A minibinder and its variants against a Rhodospirillales thioesterase

The target is a thioesterase from Rhodospirillales: MTMRDEMIETENRGAIGPVRPEWTDHYGHMNMAFYLVAFDMATDLLWPRLGLGPAFRAQGLGTFAAESWVAYQREVLEGMPLAASSEVLAHDAKRLLLRHRLFHAAEGWQSAECEFLFLCVDLEKRKVAAWPDAIQAAFAANQGGAPAKRLSLKRP

The starting binder is a helical protein of 71 residues: SKEFELWEFAYINFRRYEGILSFQELFNIAKESGDEDLERMYEKLEKIIKEKGISFGQALEVLQAELKRNQ

This is the structural model for those sequences.
Amino acid sequence: MTMRDEMIETENRGAIGPVRPEWTDHYGHMNMAFYLVAFDMATDLLWPRLGLGPAFRAQGLGTFAAESWVAYQREVLEGMPLAASSEVLAHDAKRLLLRHRLFHAAEGWQSAECEFLFLCVDLEKRKVAAWPDAIQAAFAANQGGAPAKRLSLKRP
Amino acid sequence: SKEFELWEFAYINFRRYEGILSFQELFNIAKESGDEDLERMYEKLEKIIKEKGISFGQALEVLQAELKRNQ
């Protein structure tokens, strides 16, 4: 059983993999921009569960990152195994607010967390669009009870 | 900082749409979002692209370095 498989089964965490050398500074600490890469990998793991995979894109729709908040809590070093968890915090007709948490996969402590706000976009018209009904239903089915710490759905 | 958070957004959108949407197309979406701070971030990137004659990805690297120097 791989470390990824164990983390998924135990804590509903998806494997991100080890901190790569190219992700780090000369002291071996993970660079801030590569935390974004790790969180974006967590988003990729989440998207199929929400219906935001290839079929969504085939409809000419996409997601556009509009707001973020990131809290960096404990540095990770080259070679450390990473895992992430994800949850839907809120959604409306055009927006999705989610949280990712980044963990040391073996030791279990949290390294960082983020809140990301995404807009639905029509890729052909290059405009903000409403989520299809099926996608909104998937968001509702996956929404937990946890409140956002920093961001909110702010649309008139 | 807010400006670094906005840079993070531009980076995420760049990574997700590289080869799919141009810088100008992403900028148009940012304008339509109604978020003035996000729009200003794309304006900064556009200025760097035009002044230095570089790509969107290169402009993100330039701006990141500037933001780090100002911290």
């Amino acid at each position: 059983m791989t470390m990824r498989d164990e983390m998924i089964e135990t804590e509903n965490r998806g494997a991100i993999g080890p901190v790569r050398p190219e992700w780090t500074d000369h002291y071996g600490h993970m660079n801030m921009a590569f935390y974004l890469v790790a969180f974006d990998m967590a988003t990729d793991l989440l998207w199929p569960r929400l219906g935001l995979g290839p079929a969504f894109r085939a409809q000419g729709l996409g997601t556009f990152a509009a707001e973020s908040w990131v809290a960096y809590q404990r540095e990770v070093l080259e070679g450390m195994p990473l895992a992430a968890s994800s949850e839907v915090l809120a959604h409306d007709a055009k927006r999705l607010l989610l949280r990712h948490r980044l963990f040391h996969a073996a030791e279990g402590w949290q390294s960082a967390e983020c809140e990301f706000l995404f807009l639905c976009v029509d890729l052909e018209k290059r405009k903000v669009a409403a989520w299809p009904d099926a996608i909104q239903a998937a968001f509702a089915a996956n929404q937990g009870g946890a409140p956002a710490k920093r961001l909110s759905l702010k649309r008139p | 900082s807010k400006e670094f958070e906005l840079w993070e957004f531009a980076y995420i959108n760049f990574r997700r749409y590289e080869g799919i949407l141009s810088f100008q197309e992403l900028f148009n979406i940012a304008k339509e979002s109604g978020d003035e701070d996000l729009e200003r971030m794309y304006e900064k990137l556009e200025k760097i692209i035009k002044e230095k004659g570089i790509s969107f990805g290169q402009a993100l690297e330039v701006l990141q370095a500037e933001l780090k120097r100002n911290q």

The site combines a target helix carrying L36, V37 and the acidic D40 and D44 with a strand running through T63, F64, A65, A66, E67 and S68. Beside the strand lie the target's V121, L123 and R126. The binder's first helix spans the helix and strand, while its second and third gather around target F64.

All structures here are predicted, and each effect reflects a computed assessment of the interface rather than a measurement. Each mutant carries substitutions in the binder and is compared with the reference, the best design up to that point.

The first mutant is Y17F+L21Y. Y17, in the first helix, hydrogen-bonds to the backbone of target T63, and both it and the loop residue L21 touch target L123. The pair ranks about level with the reference and is not kept. F17 retains the packing without the hydrogen bond, while Y21 bonds to the target backbone at D122 and L123, so gains and losses may cancel.

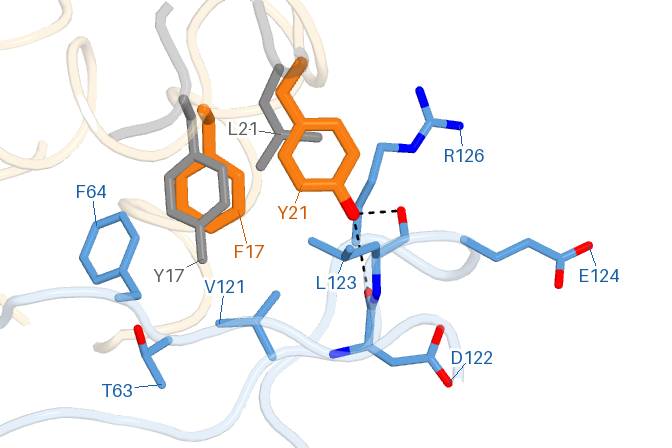
Y17F+L21Y near target T63, D122 and L123, with old side chains gray, new ones orange and target residues blue. Each close-up shows one of several predicted models, with close polar atoms joined by dashes; the description keeps to bonds found in a majority of the models.

E25Y replaces a second-helix glutamate that forms a salt bridge with target R126. This mutant scores far below the reference and has no reliable placement on the target. Loss of the charge pair is a plausible cause.

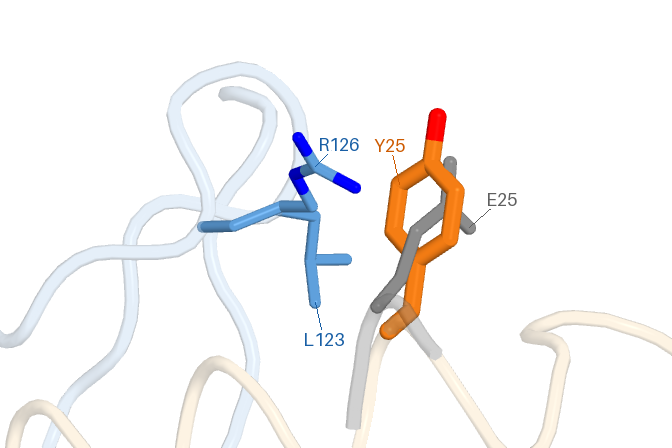
E25Y beside target L123 and R126.

E5A shortens a first-helix residue whose backbone hydrogen-bonds to target S68. The ranking hardly moves, and the reference stands. A5 only grazes target L36 and S68, which suggests that the glutamate adds little in this setting.

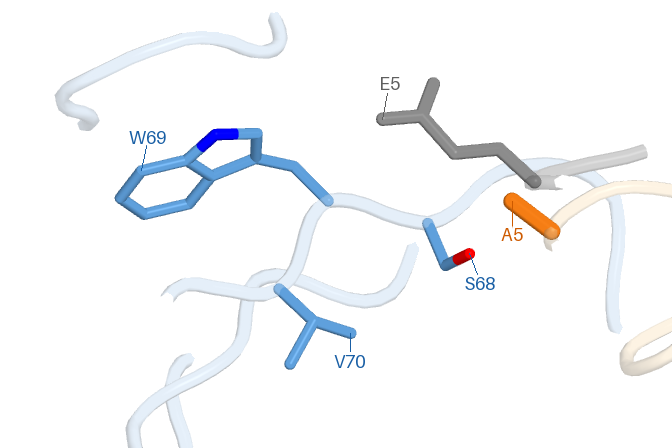
E5A with target S68, W69 and V70.

Y17E puts an acid in place of the ring that rests against target T63 and L123. The modelled interaction gets much weaker, with no dependable bound structure. A carboxylate probably suits this partly nonpolar patch poorly, since it covers less surface and is costly to remove from water.

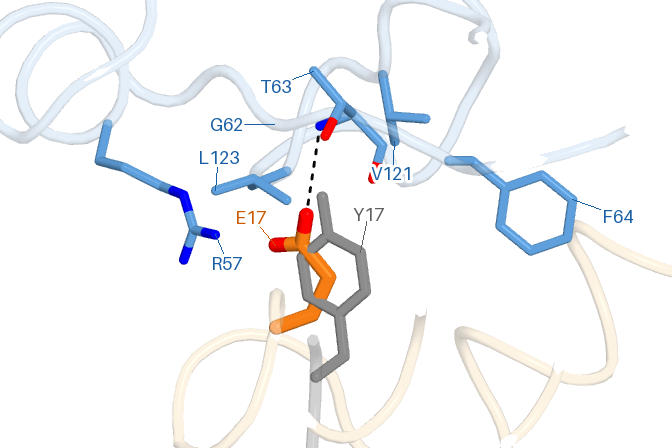
Y17E among target T63, F64 and L123.

In the first helix, R16F exchanges the arginine that pairs with target D40 and D44 for an aromatic ring. The mutant ranks lower, and its position on the target is uncertain. The likely reason is that phenylalanine offers neither charge nor hydrogen bonds to the aspartates.

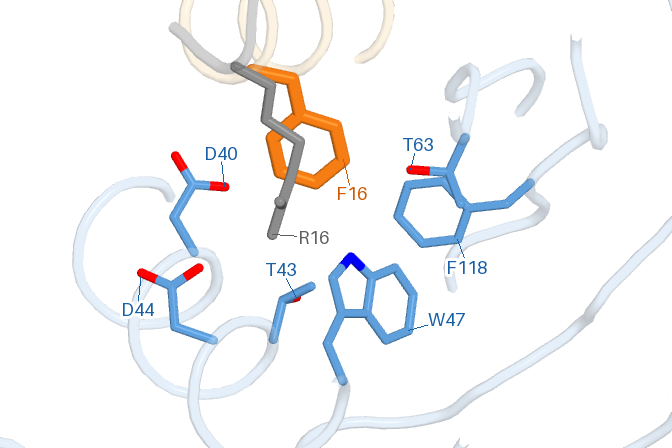
R16F facing target D40, D44 and F118.

N13L alters a first-helix asparagine that lies against target F64 and A65 and hydrogen-bonds to the A65 backbone. The substitution is expected to hurt badly. No trustworthy complex emerges, but leucine, although similar in size, lacks the amide and would presumably leave a backbone group of the strand without a partner.

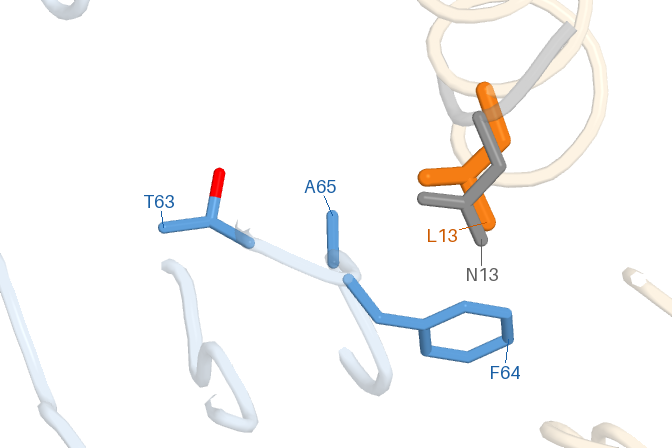
N13L against target T63, F64 and A65.

R16I+I20W changes both the arginine bridging target D40 and D44 and a loop isoleucine with no consistent target contact. Together they rank far lower, without a well-defined binding arrangement. The lost salt bridges may again matter, though their share cannot be separated from that of the bulky tryptophan.

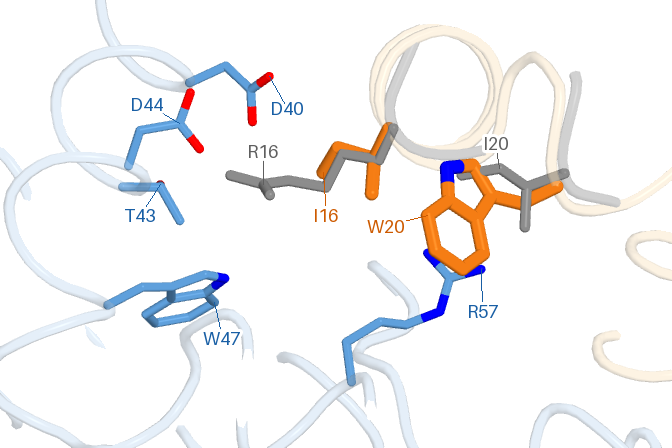
R16I+I20W laid onto the earlier design's pose, near target D40, D44 and R57.

Y17Q places a neutral amide where the tyrosine meets target T63 and L123. It scores below the reference, and its contacts cannot be assigned with confidence. Since glutamine and glutamate both fall short, loss of the ring probably matters in addition to any penalty for charge.

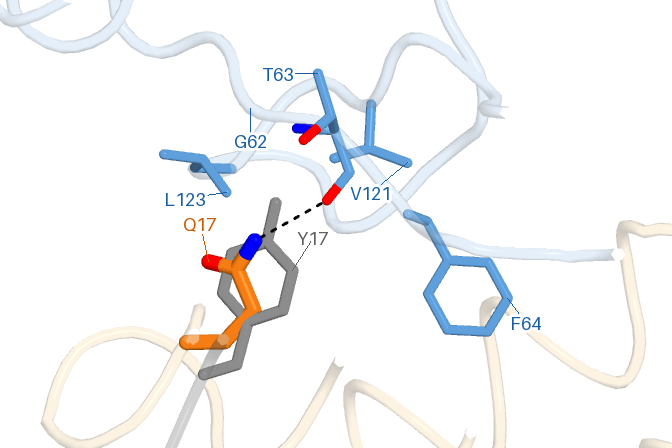
Y17Q with target T63, F64 and L123.

R15E reverses the charge of a first-helix arginine paired with target D40. The modelled interaction gets weaker, and the docking is left unresolved. An attraction to the acidic target helix has probably become a repulsion.

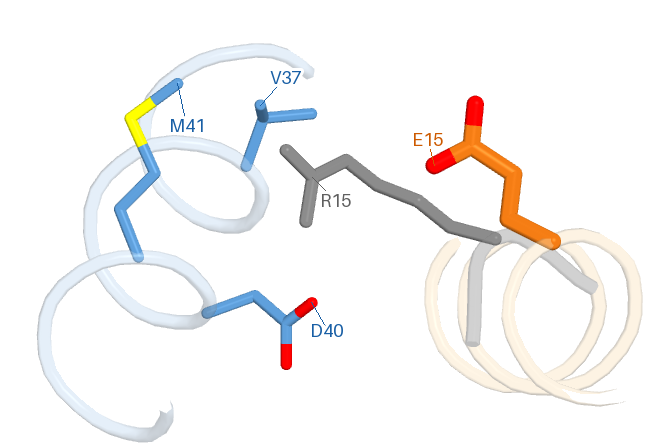
R15E near target V37, D40 and M41.

E32W replaces a second-helix glutamate that touches target K127 and hydrogen-bonds to the backbone of target V128. The mutant ranks far lower. With no credible structure to inspect, a disrupted backbone bond and crowding by the indole both remain possible explanations.

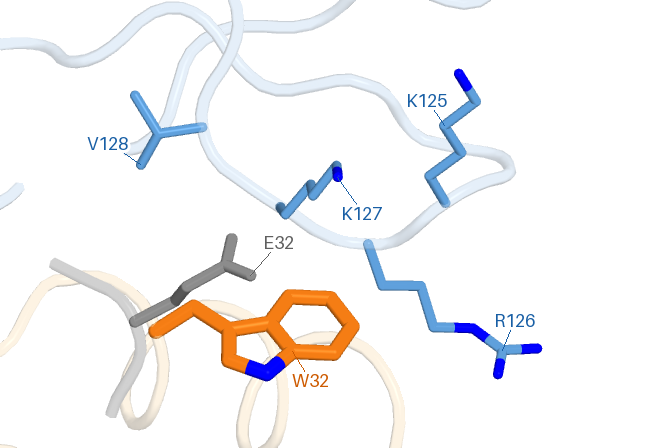
E32W beside target K127 and V128.

Y17F+D35N removes the hydroxyl from the tyrosine bonded to target T63 and neutralizes a loop aspartate close to target E67. This mutant scores far above the reference and takes its place. F17 lies against target G62, T63, F64 and L123, while N35 hydrogen-bonds to the target's A66 backbone and to R155. Trading repulsion between acids for hydrogen bonds is a likely explanation, especially as Y17F brings no net gain alongside L21Y. Neither substitution is tested alone, however, so the credit belongs to the pair.

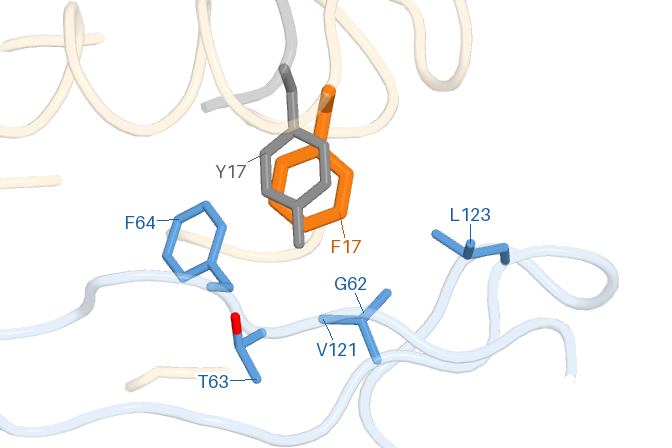
Y17F among target G62, T63, F64 and L123.

F4Y adds a hydroxyl to a first-helix ring that touches target A33 in the new reference. The ranking is essentially unchanged, and F4 stays. Y4 makes the same contact, and its hydroxyl appears to find no partner. Elsewhere, binder N35 loses contact with target R155 at no evident cost.

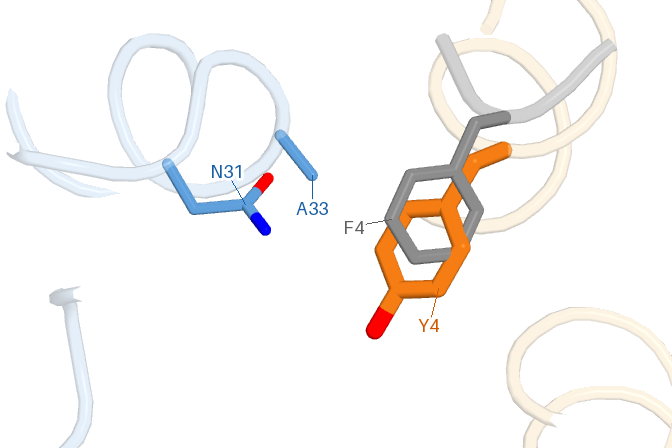
F4Y next to target N31 and A33.

N13V puts a branched, nonpolar side chain in place of the amide bonded to the backbone of target A65. The modelled interaction gets far weaker. V13 still sits against target F64 and A65, but the hydrogen bond is gone, as are some contacts elsewhere along the first helix. Taken with N13L, this suggests that packing cannot stand in for the amide.

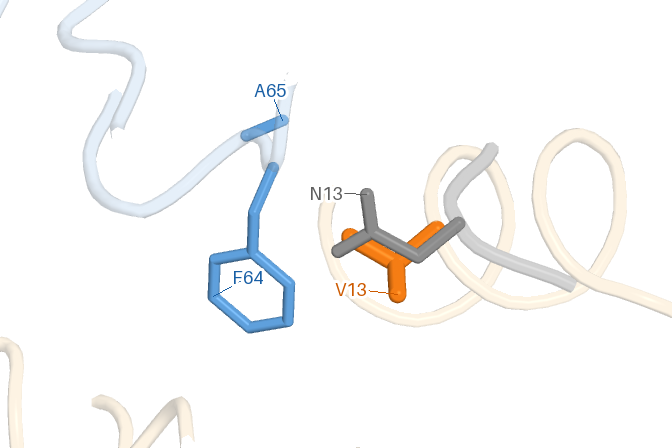
N13V against target F64 and A65.

N13F+I29Y changes the same asparagine along with a second-helix isoleucine that contacts target F64, V121 and R126. The pair scores far below the reference and yields no convincing complex. Phenylalanine cannot supply the bond to the strand, and either ring might crowd the interface, so the cause is not isolated.

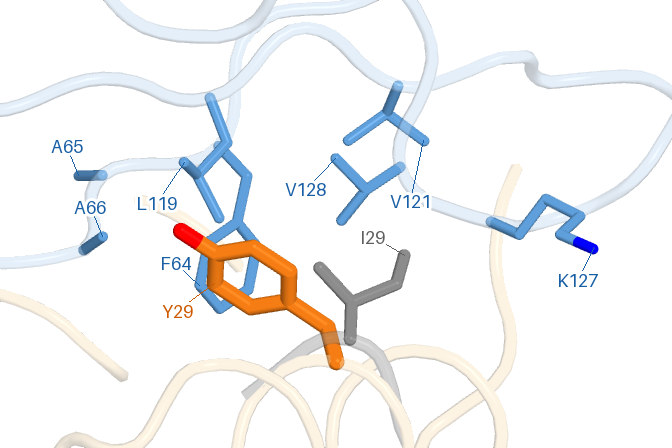
I29Y laid onto the earlier design's pose, near target F64, V121 and V128.

E25Y is now made in the reference containing F17 and N35, again replacing the salt-bridge partner of target R126. It ranks far lower here too. Y25 lies against R126 and hydrogen-bonds to it, while binder R16 loses its bridge to target D44. A neutral contact with R126 seems a poor replacement for an opposite charge.

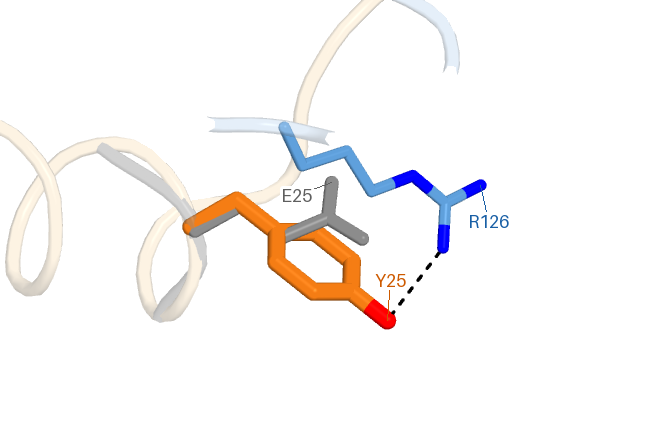
E25Y with target R126.

F9L reduces a first-helix side chain that contacts target L36, F116 and the strand from A65 to S68. The mutant ranks higher and becomes the reference. L9 keeps the target's A65, E67, S68 and F116 as neighbors, and binder I12 now reaches F116 as well. The smaller residue may let the helix settle more comfortably, although the contacts do not establish this.

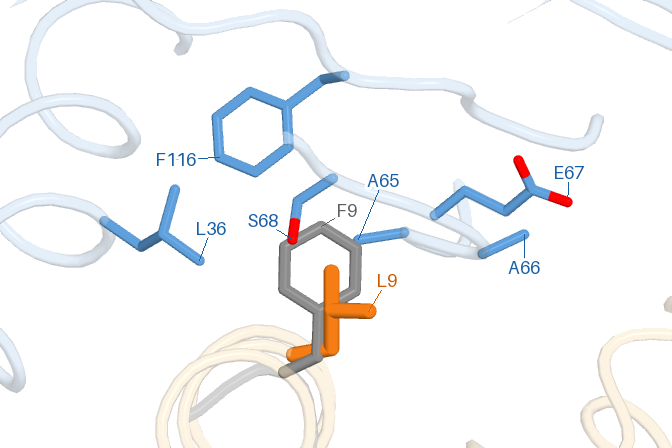
F9L among target L36, A65, E67, S68 and F116.

E8A trims a first-helix glutamate that, in the current reference, touches target A33 and L36 and hydrogen-bonds to the backbone of target F34. The substitution is expected to help and is carried forward. A8 preserves the packing without that bond, while binder F4 gains contact with target N31, and binder E5 and R16 hydrogen-bond to target Y72 and T63, respectively. A methyl group may fill this spot without the cost of partly burying a charge.

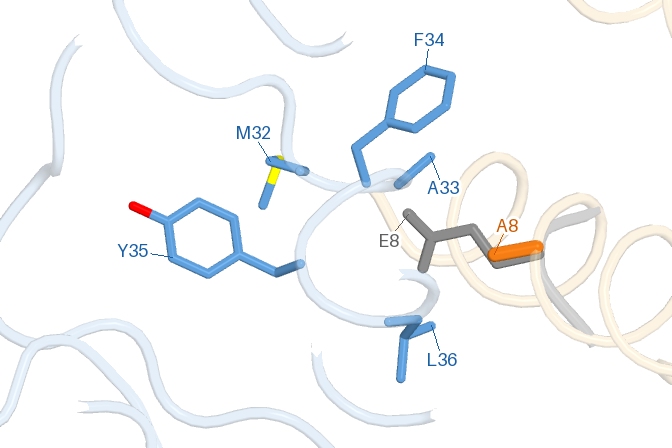
E8A beside target A33, F34 and L36.

The best design overall carries E8A+F9L+Y17F+D35N, ranks far higher than the start and has a confidently predicted interface: SKEFELWALAYINFRRFEGILSFQELFNIAKESGNEDLERMYEKLEKIIKEKGISFGQALEVLQAELKRNQ

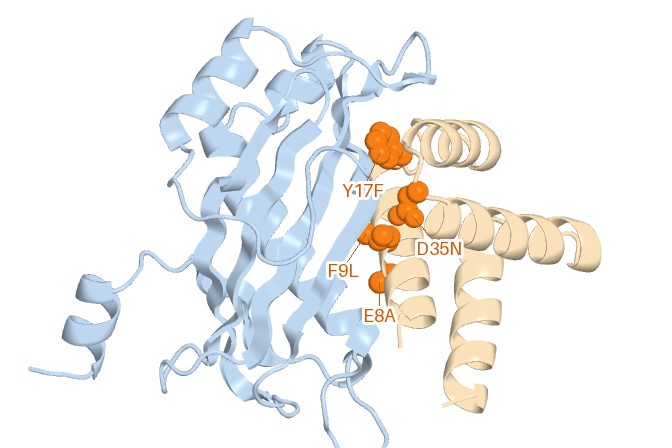
The final complex, with the target pale blue, the binder pale orange and the side chains that differ from the start as orange spheres.

Against this target, the predictions favor a binder that offers hydrogen bonds to the strand backbone and complements the charges around it. Asparagines at binder positions 13 and 35 meet the backbone of target A65 and A66, and binder E32 meets that of target V128. Position 16 is best served by arginine facing target D40 and D44, and position 25 by glutamate facing target R126.

For packing, the predictions favor a small side chain at binder position 8, leucine over phenylalanine at 9 and an aromatic ring at 17, with binder L26, I29 and L38 clustered around target F64. They disfavor nonpolar replacements at 13 or 16, glutamate or glutamine at 17, an acid at 15 and probably at 35, and large aromatic residues in place of the glutamates at 25 and 32.